# A minibinder along the helices of a rubrerythrin-domain protein

A lone tryptophan, near the start of the target chain, offered its broad ring at one end of the binding site. The target was a rubrerythrin diiron-binding domain-containing protein from Chloroflexota, possibly just one domain of it.

Target sequence: MDWLSFLKIMAMEEHAARAKYQLAMDLAEDQELKAFFERLRDEEAFHAQFLEGEYEKLEKKLAAQG

Starting minibinder: QESAESFEEWLEENEDNPEIKKLYESYKKLLDELIKLIKEGASPDDIEDIIKKNQKKQEKPPEKVKSFFIAQLLFSILIVEIAKVIVEYAN

The two are predicted to dock like this:
């Protein structure tokens, strides 16, 4: 496995985590628990976007090398 | 890094929970080790193996459901932080 594949797989896992927390948030009846899952969902969404950005940075870096 | 700072502020609001504090300390230790290994030229497969092994060690006590999800978030933050190092040091 190369580093580009590593980052792509990690980004995919963050998207799956986001979906999991969206479902947990929707099912939660307690408002504190709902807010907790909402926070986790938003953090995982940010992490997915961040990793996609790092993927693009590395892709460009490696392309410039050769 | 912004995610890590926001999460650290959240931990301060929850600092009374010693299990969460232990999780954060374990995260910092693992992060430091992974950064060192990446700088020393560890392969992506070696890094993935270490992360997966540490994820599998997580147990879910019945009364500690929140700690389980915090541990999962800490692994996500770990990935974000090492990605910065990967992009800088990978060839």
């Amino acid at each position: 496995m190369d580093w580009l594949s590593f980052l792509k797989i990690m980004a995919m896992e963050e998207h799956a985590a986001r979906a999991k927390y969206q479902l947990a948030m929707d099912l939660a009846e307690d408002q504190e628990l709902k807010a907790f899952f909402e926070r986790l969902r938003d953090e995982e969404a940010f992490h997915a976007q961040f990793l996609e950005g790092e993927y693009e940075k590395l892709e460009k870096k490696l392309a410039a090398q050769g | 890094q912004e995610s890590a700072e926001s999460f650290e502020e959240w931990l301060e609001e929850n600092e009374d929970n010693p299990e969460i504090k232990k999780l954060y300390e374990s995260y910092k230790k693992l992060l430091d080790e992974l950064i060192k290994l990446i700088k020393e030229g560890a392969s992506p497969d070696d890094i993935e193996d270490i992360i997966k092994k540490n994820q599998k060690k997580q147990e879910k006590p019945p009364e500690k459901v929140k700690s389980f999800f915090i541990a999962q978030l800490l692994f996500s933050i770990l990935i974000v932080e090492i990605a910065k190092v990967i992009v800088e040091y990978a060839n």

All the structures here were computed, and every change in binding was a prediction rather than a measurement.

At the outset, the binder's fourth helix lay along the target, running from an aromatic patch at Tyr21, Phe36 and Phe37, across a polar middle at Glu14, Glu44 and His47, to that tryptophan, Trp3, and its neighbor Phe6. The binder's third helix also met this last pair. Each trial was made from the working design, the best so far, and compared with it. Substitutions were carried forward only where I say so.

## The central helix and its polar neighbors

Trial 1, D45E+L73M, was predicted to be tolerated, with no real change. On the third helix, the longer Glu45 hydrogen-bonded to the backbone of target Met1. On the fourth, Met73 kept leucine's contacts with target Leu40 and Glu43 and added Glu44. Binder Ser6 lost a hydrogen bond to target Arg39, so gains and losses may have cancelled.

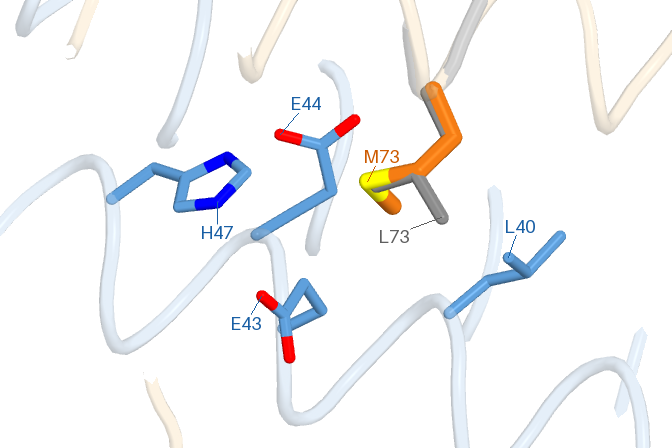
L73M, with the old side chain in gray, the new one in orange, and target Leu40, Glu43, Glu44 and His47 in blue. Each close-up shows one of several predicted models, with close polar atoms joined by dashes; the discussion ignores those that don't recur across predictions.

For trial 2, S3Q+A83H, the predicted effect was strongly negative. Ser3, in the binder's opening loop, had hydrogen-bonded to target Glu43 and His47, while Ala83 on the fourth helix had rested against target Glu54. Both replacements were larger and may not have fitted, but the variant could not be placed reliably on the target.

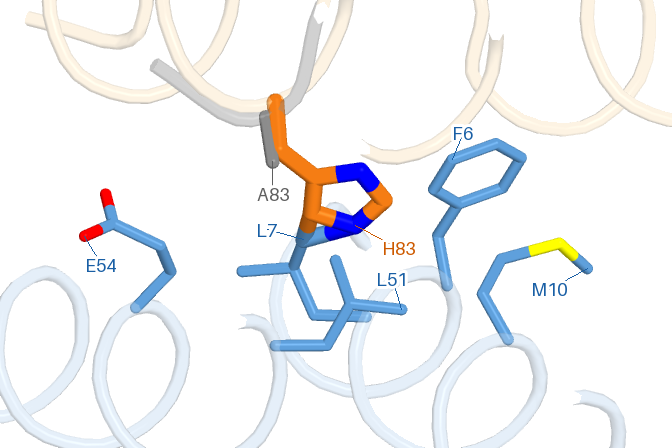
A83H among target Phe6, Leu7, Met10, Leu51 and Glu54.

Trial 3, E2D+A83R, was computed to be highly unfavorable, again without a trustworthy binding arrangement. Binder Glu2 had made no lasting contact, which pointed suspicion at position 83. Arginine might have paired with target Glu54, yet this trial and the previous one suggested there was little room for it.

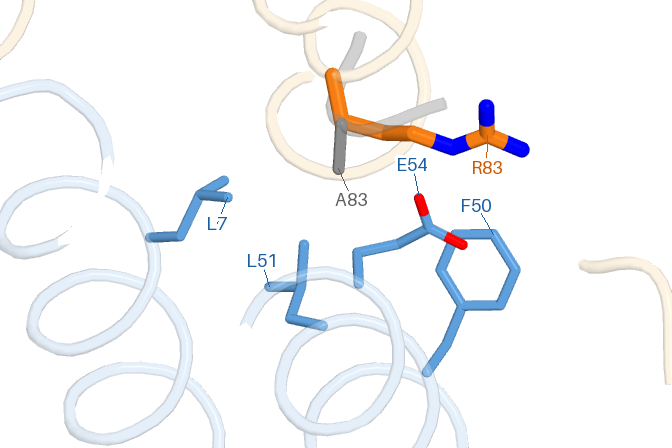
A83R beside target Leu7, Phe50, Leu51 and Glu54.

In trial 4, E2L+Q72D was predicted to be advantageous, and both substitutions entered the working design. Binder Leu2 settled against target Glu43, which the old glutamate could have repelled. On the fourth helix, Asp72 preserved glutamine's hydrogen bond to target Tyr21 and added a salt bridge to Lys20, despite the nearby negative charge of target Glu44. Either substitution could have supplied the gain.

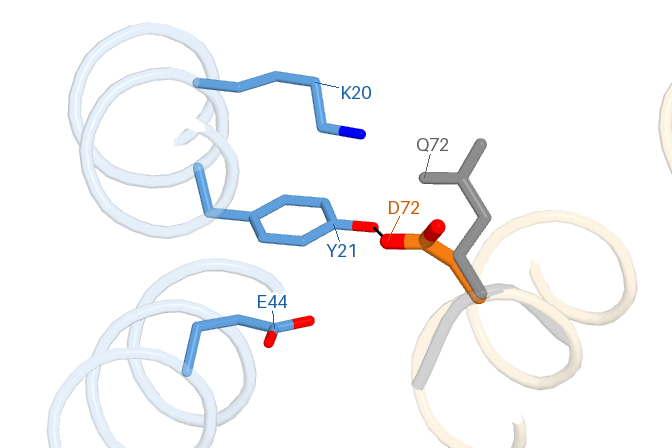
Q72D with target Lys20, Tyr21 and Glu44.

Trial 5 introduced L2K+D72E, and the predicted effect was negative. Binder Lys2 let go of target Glu43. Glu72 still engaged target Lys20 and Tyr21 and no longer sat close to Glu44, so its contacts showed no obvious fault. The cost may have come from the loop, or from binder Asp45 losing a hydrogen bond to target Met1 that had appeared in trial 4.

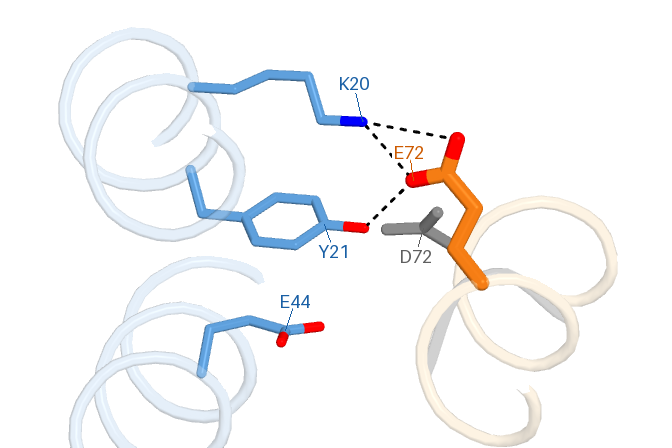
D72E with target Lys20, Tyr21 and Glu44.

## The aromatic patches and the stretch between them

P44K+I82W, trial 6, was predicted to be severely damaging. Pro44, at the head of the binder's third helix, had nestled against target Met1, Asp2, Trp3 and Phe6, and binder Ile82 had also met Phe6. A flexible charged chain and a bulky ring could each have disrupted that corner, though no dependable model of the complex emerged to show how.

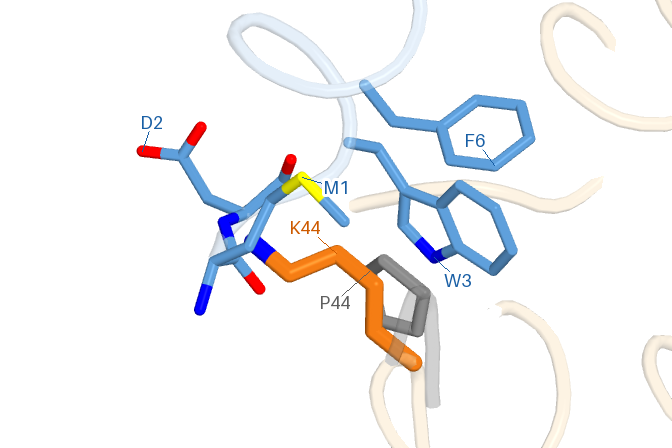
P44K, with the variant laid onto the earlier design's pose, near target Met1, Asp2, Trp3 and Phe6.

With F69Y+L73M in trial 7, the predicted effect was neutral. Phe69 on the fourth helix had contacted target Tyr21, Phe36, Phe37 and Leu40. Tyrosine kept the aromatic partners but lost Leu40, while binder Met73 again reached target Glu44. Both positions apparently accepted a side chain of similar character.

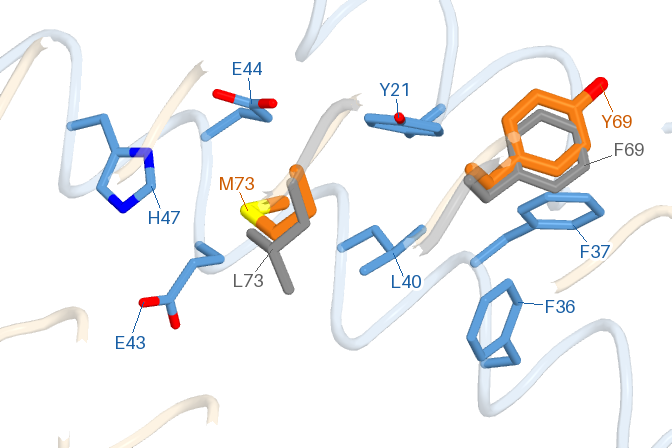
F69Y+L73M facing target Tyr21, Phe36, Phe37, Leu40, Glu43, Glu44 and His47.

Trial 8, E12K+D72Q, was computed to be unfavorable. Position 12, on the binder's first helix, made no consistent contact with either side chain. Gln72 gave up the salt bridge to target Lys20 and only grazed Tyr21 and Glu44, making the loss of aspartate the likelier cause.

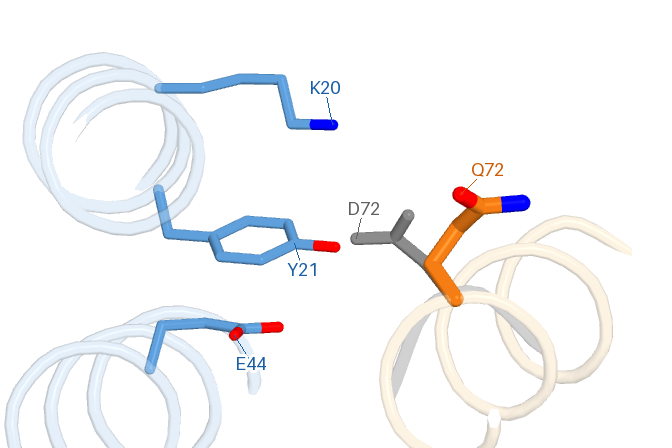
D72Q near target Lys20, Tyr21 and Glu44.

In trial 9, I86Q+A90M had a large negative predicted effect. Ile86, late in the fourth helix, had lain against target Trp3 and Phe6, whereas polar glutamine held only Trp3. In the binder's closing loop, Ala90 had touched Trp3 and made a backbone hydrogen bond to target Lys61; methionine merely brushed the tryptophan. Binder Glu48 and Ile82 also came off Phe6, suggesting that this whole end had loosened.

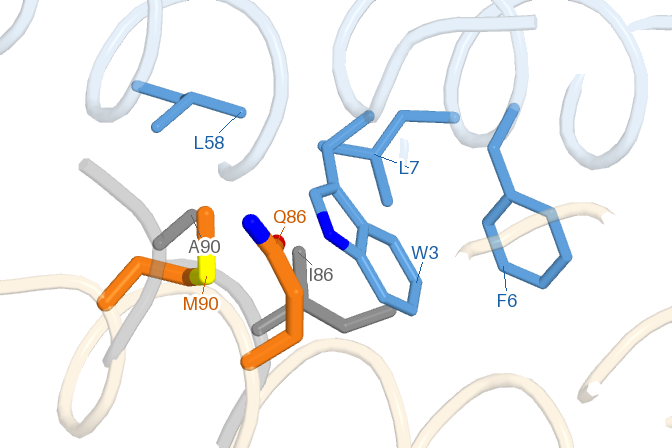
I86Q+A90M beside target Trp3, Phe6, Leu7 and Leu58.

Trial 10, Q1N+I79A, was predicted to be tolerated, though it brought no gain. The binder's first residue was marginal to the interface before and after. Ile79, midway along the fourth helix, had pressed against target Met10 and Leu51, which alanine scarcely reached. The contacts did not explain why that loss came without a cost.

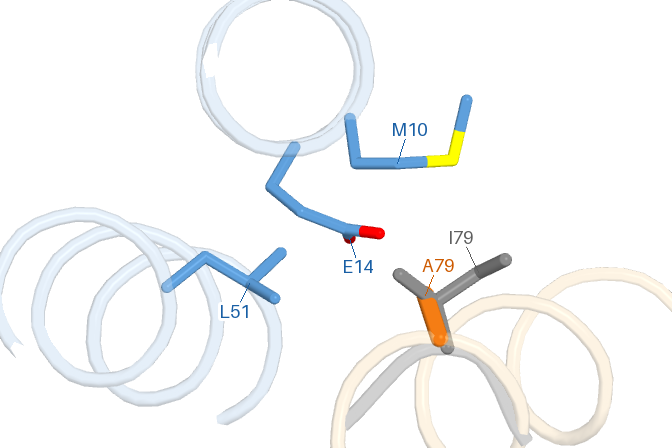
I79A opposite target Met10, Glu14 and Leu51.

S76T+V87K, in trial 11, was computed to be very unfavorable. At the polar middle, binder Thr76 kept serine's hydrogen bonds to target Glu44 and His47 but lost the one to Glu14. Binder Lys87 replaced valine's packing against target Glu54 with a salt bridge, yet also approached the positive Lys57. The backbones of binder Glu88 and Ala90 lost their bonds to target Lys61. The new ion pair apparently could not pay for these disturbances.

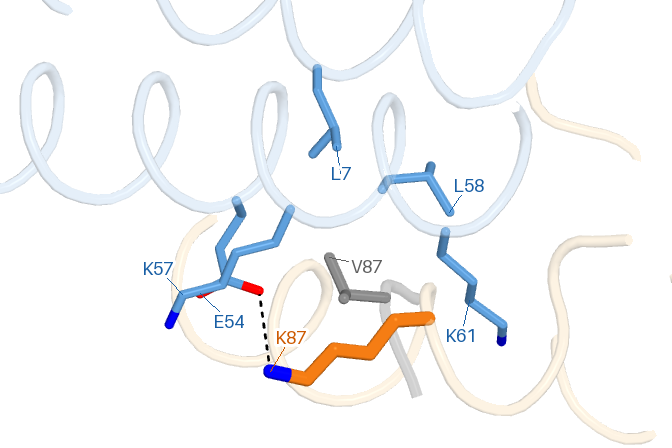
V87K among target Leu7, Glu54, Lys57, Leu58 and Lys61.

For trial 12, I51R+I82Y, the predicted effect was sharply negative. On the third helix, Ile51 had only skimmed target Phe6, and arginine formed a salt bridge with target Glu13. Binder Tyr82 still met Phe6, but binder Ile47 lost that ring, and Asp45 and Glu48 lost contacts with target Met1. The larger side chains may have pushed the third helix out of position.

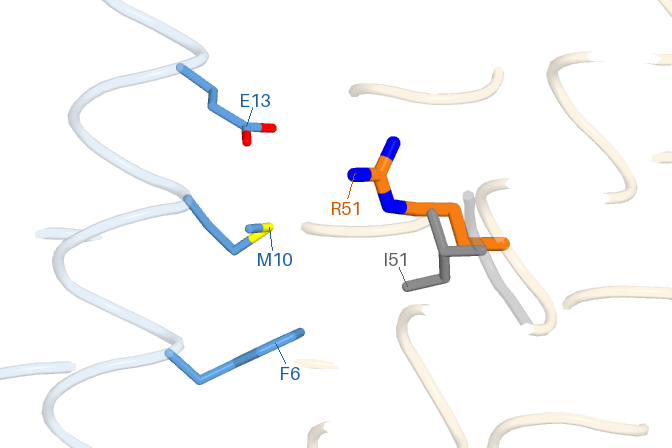
I51R with target Phe6, Met10 and Glu13.

## From target Phe36 across the polar middle

Trial 13, K66I+V80A, was computed to be favorable, and the working design took on both fourth-helix substitutions. Lys66 had lain against target Phe36 while forming a salt bridge with Glu32; isoleucine dropped the bridge and offered the ring a wholly nonpolar partner. Ala80 kept valine's contact with target Phe50 but released His47, against which binder Ser76 now packed instead of hydrogen-bonding. A better hydrophobic match, less crowding, or both could have helped.

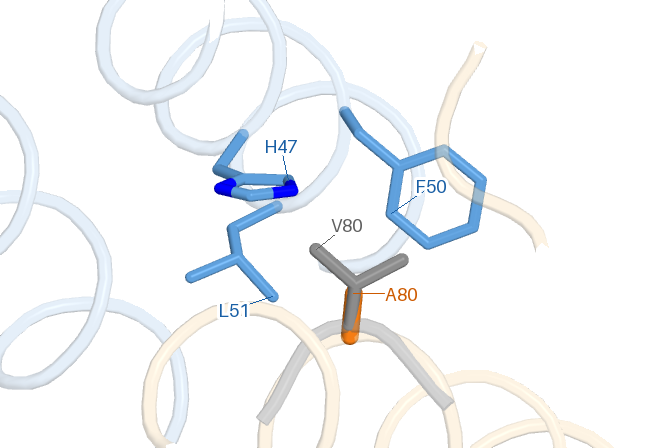
V80A beside target His47, Phe50 and Leu51.

In trial 14, D72Q+I79A was predicted to be heavily damaging. Binder Gln72 lost the salt bridge to target Lys20 and the hydrogen bond to Tyr21, while Ala79 drew back from target Met10 and Leu51. Trials 8 and 10 pointed to the aspartate as the greater loss, although thinner packing may have mattered more once it was gone.

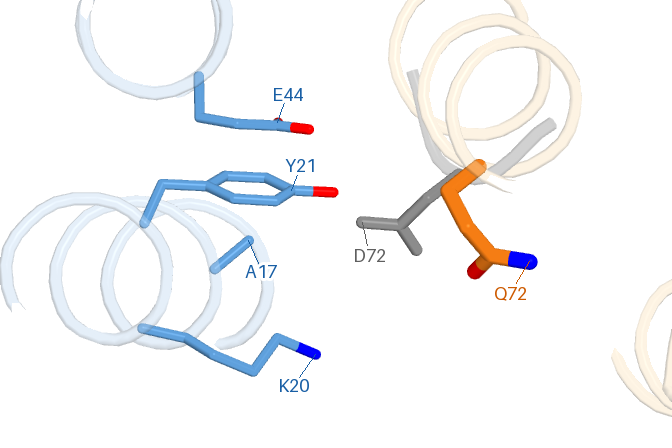
D72Q facing target Ala17, Lys20, Tyr21 and Glu44.

Trial 15 combined S76G+I79A, with a negative predicted effect. Lacking a hydroxyl, binder Gly76 could not keep serine's hydrogen bonds to target Glu14 and Glu44. Binder Ala79 held target Leu51 but not Met10, which binder Phe75 picked up. The missing hydrogen bonds were a plausible cause, as was glycine's tendency to weaken a helix.

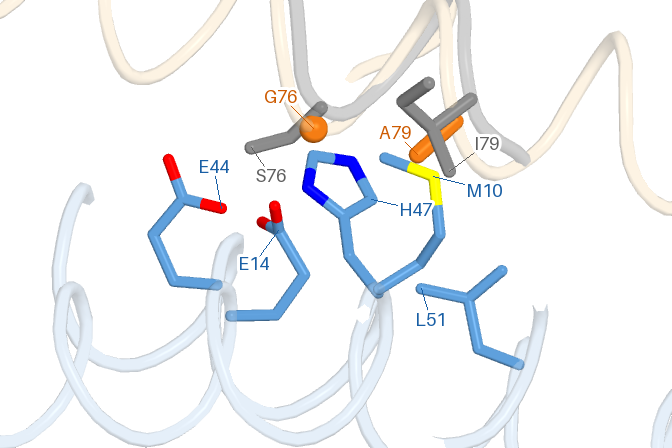
S76G+I79A opposite target Met10, Glu14, Glu44, His47 and Leu51.

A4P+I66K, trial 16, was computed to be strongly unfavorable. Binder position 4 had no stable contact before or after, and Lys66 met target Phe36 as isoleucine had, so the contacts left the large drop unexplained. Proline may have altered the start of the first helix, or lysine may have suited the ring less well.

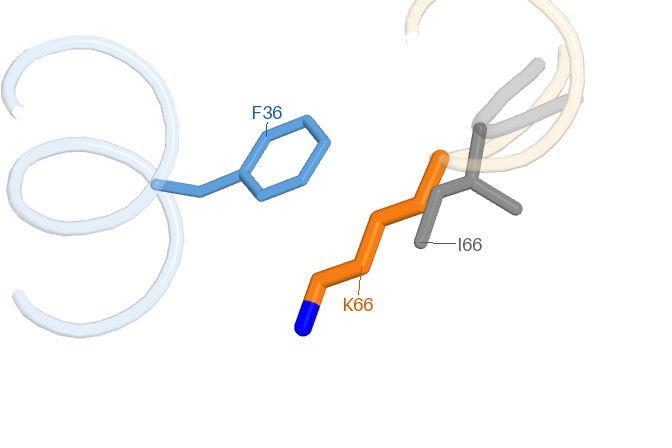
I66K against target Phe36.

Trial 17, I66K+L73A, was predicted to be very damaging. Binder Lys66 stayed on target Phe36 and this time recovered its salt bridge to Glu32. Binder Ala73, however, hardly reached target Leu40 and lost Glu43. Both substitutions reduced hydrophobic character at the interface, and the restored charge pair apparently did not compensate.

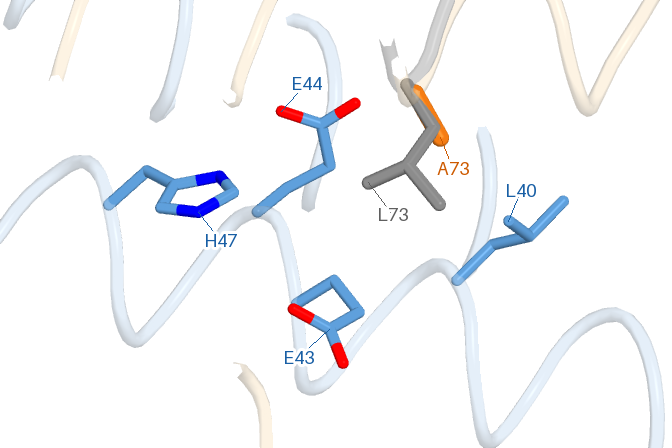
L73A near target Leu40, Glu43, Glu44 and His47.

## Around the target's amino terminus

With S43V+P44L in trial 18, the predicted effect was negative. Binder loop position 43 remained at the fringe of target Trp3. Leu44 touched the same target residues as proline, Met1, Asp2, Trp3 and Phe6, but binder Ile47 slipped off Phe6. Proline's compact, rigid ring may have helped position its neighbors.

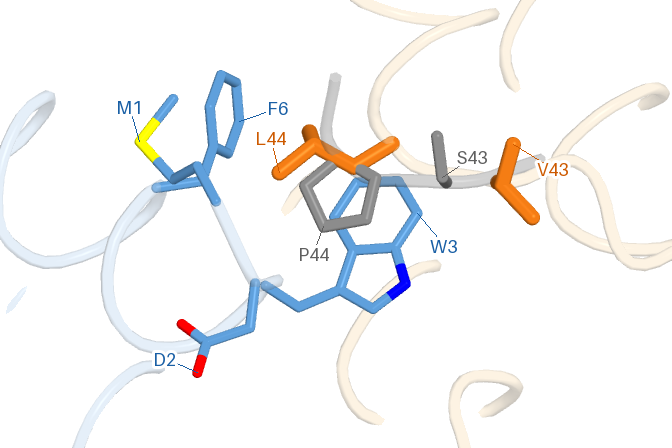
S43V+P44L beside target Met1, Asp2, Trp3 and Phe6.

Trial 19, E48L+L73A, was computed to be unfavorable. On the third helix, Leu48 kept glutamate's contact with target Met1 and added Phe6, which binder Ile51 now also met. Binder Ala73 retained only glancing contact with target Leu40 and Glu43. Together with trial 17, this suggested that position 73 needed bulk, although L73A was never tested alone.

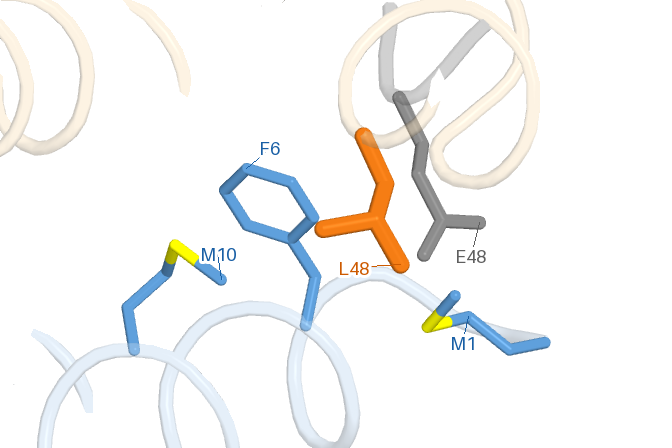
E48L with target Met1, Phe6 and Met10.

## The interface as a whole

The best design overall came from trial 13 and carried E2L+K66I+Q72D+V80A. Its predicted binding was far better than that of the starting design, and its interface was modelled with confidence.

Final sequence: QLSAESFEEWLEENEDNPEIKKLYESYKKLLDELIKLIKEGASPDDIEDIIKKNQKKQEKPPEKVISFFIADLLFSILIAEIAKVIVEYAN

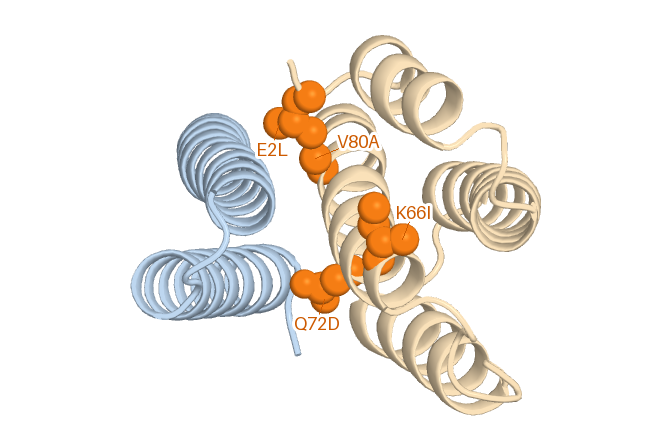
The whole final complex, with the target in pale blue, the binder in pale orange, and the side chains changed by E2L+K66I+Q72D+V80A as orange spheres.

So what did this target want from a binder? The predictions favored nonpolar cover for both aromatic patches. Around target Trp3 and Phe6, that meant binder Pro44, isoleucines at 47, 82 and 86, and a small Ala90. Around target Phe36 and Leu40, it meant isoleucine at binder position 66, an aromatic ring at 69, and leucine or methionine at 73.

Between the patches, they favored binder Asp72 for target Lys20 and Tyr21, Ser76 for target Glu14 and Glu44, and alanines at 80 and 83. Binder Leu2 added a nonpolar contact, lying against target Phe46 and Phe50 in the final model, while the binder's backbone near its far end held target Lys61.

Because substitutions came in pairs, each of these preferences was an inference. On that footing, the predictions argued against bulk at binder position 83, large rings at 82, polar side chains at 86 or 87, alanine at 73, and replacing Pro44, Asp72 or Ser76. They did not reward a new salt bridge when the surrounding packing and hydrogen bonds gave way.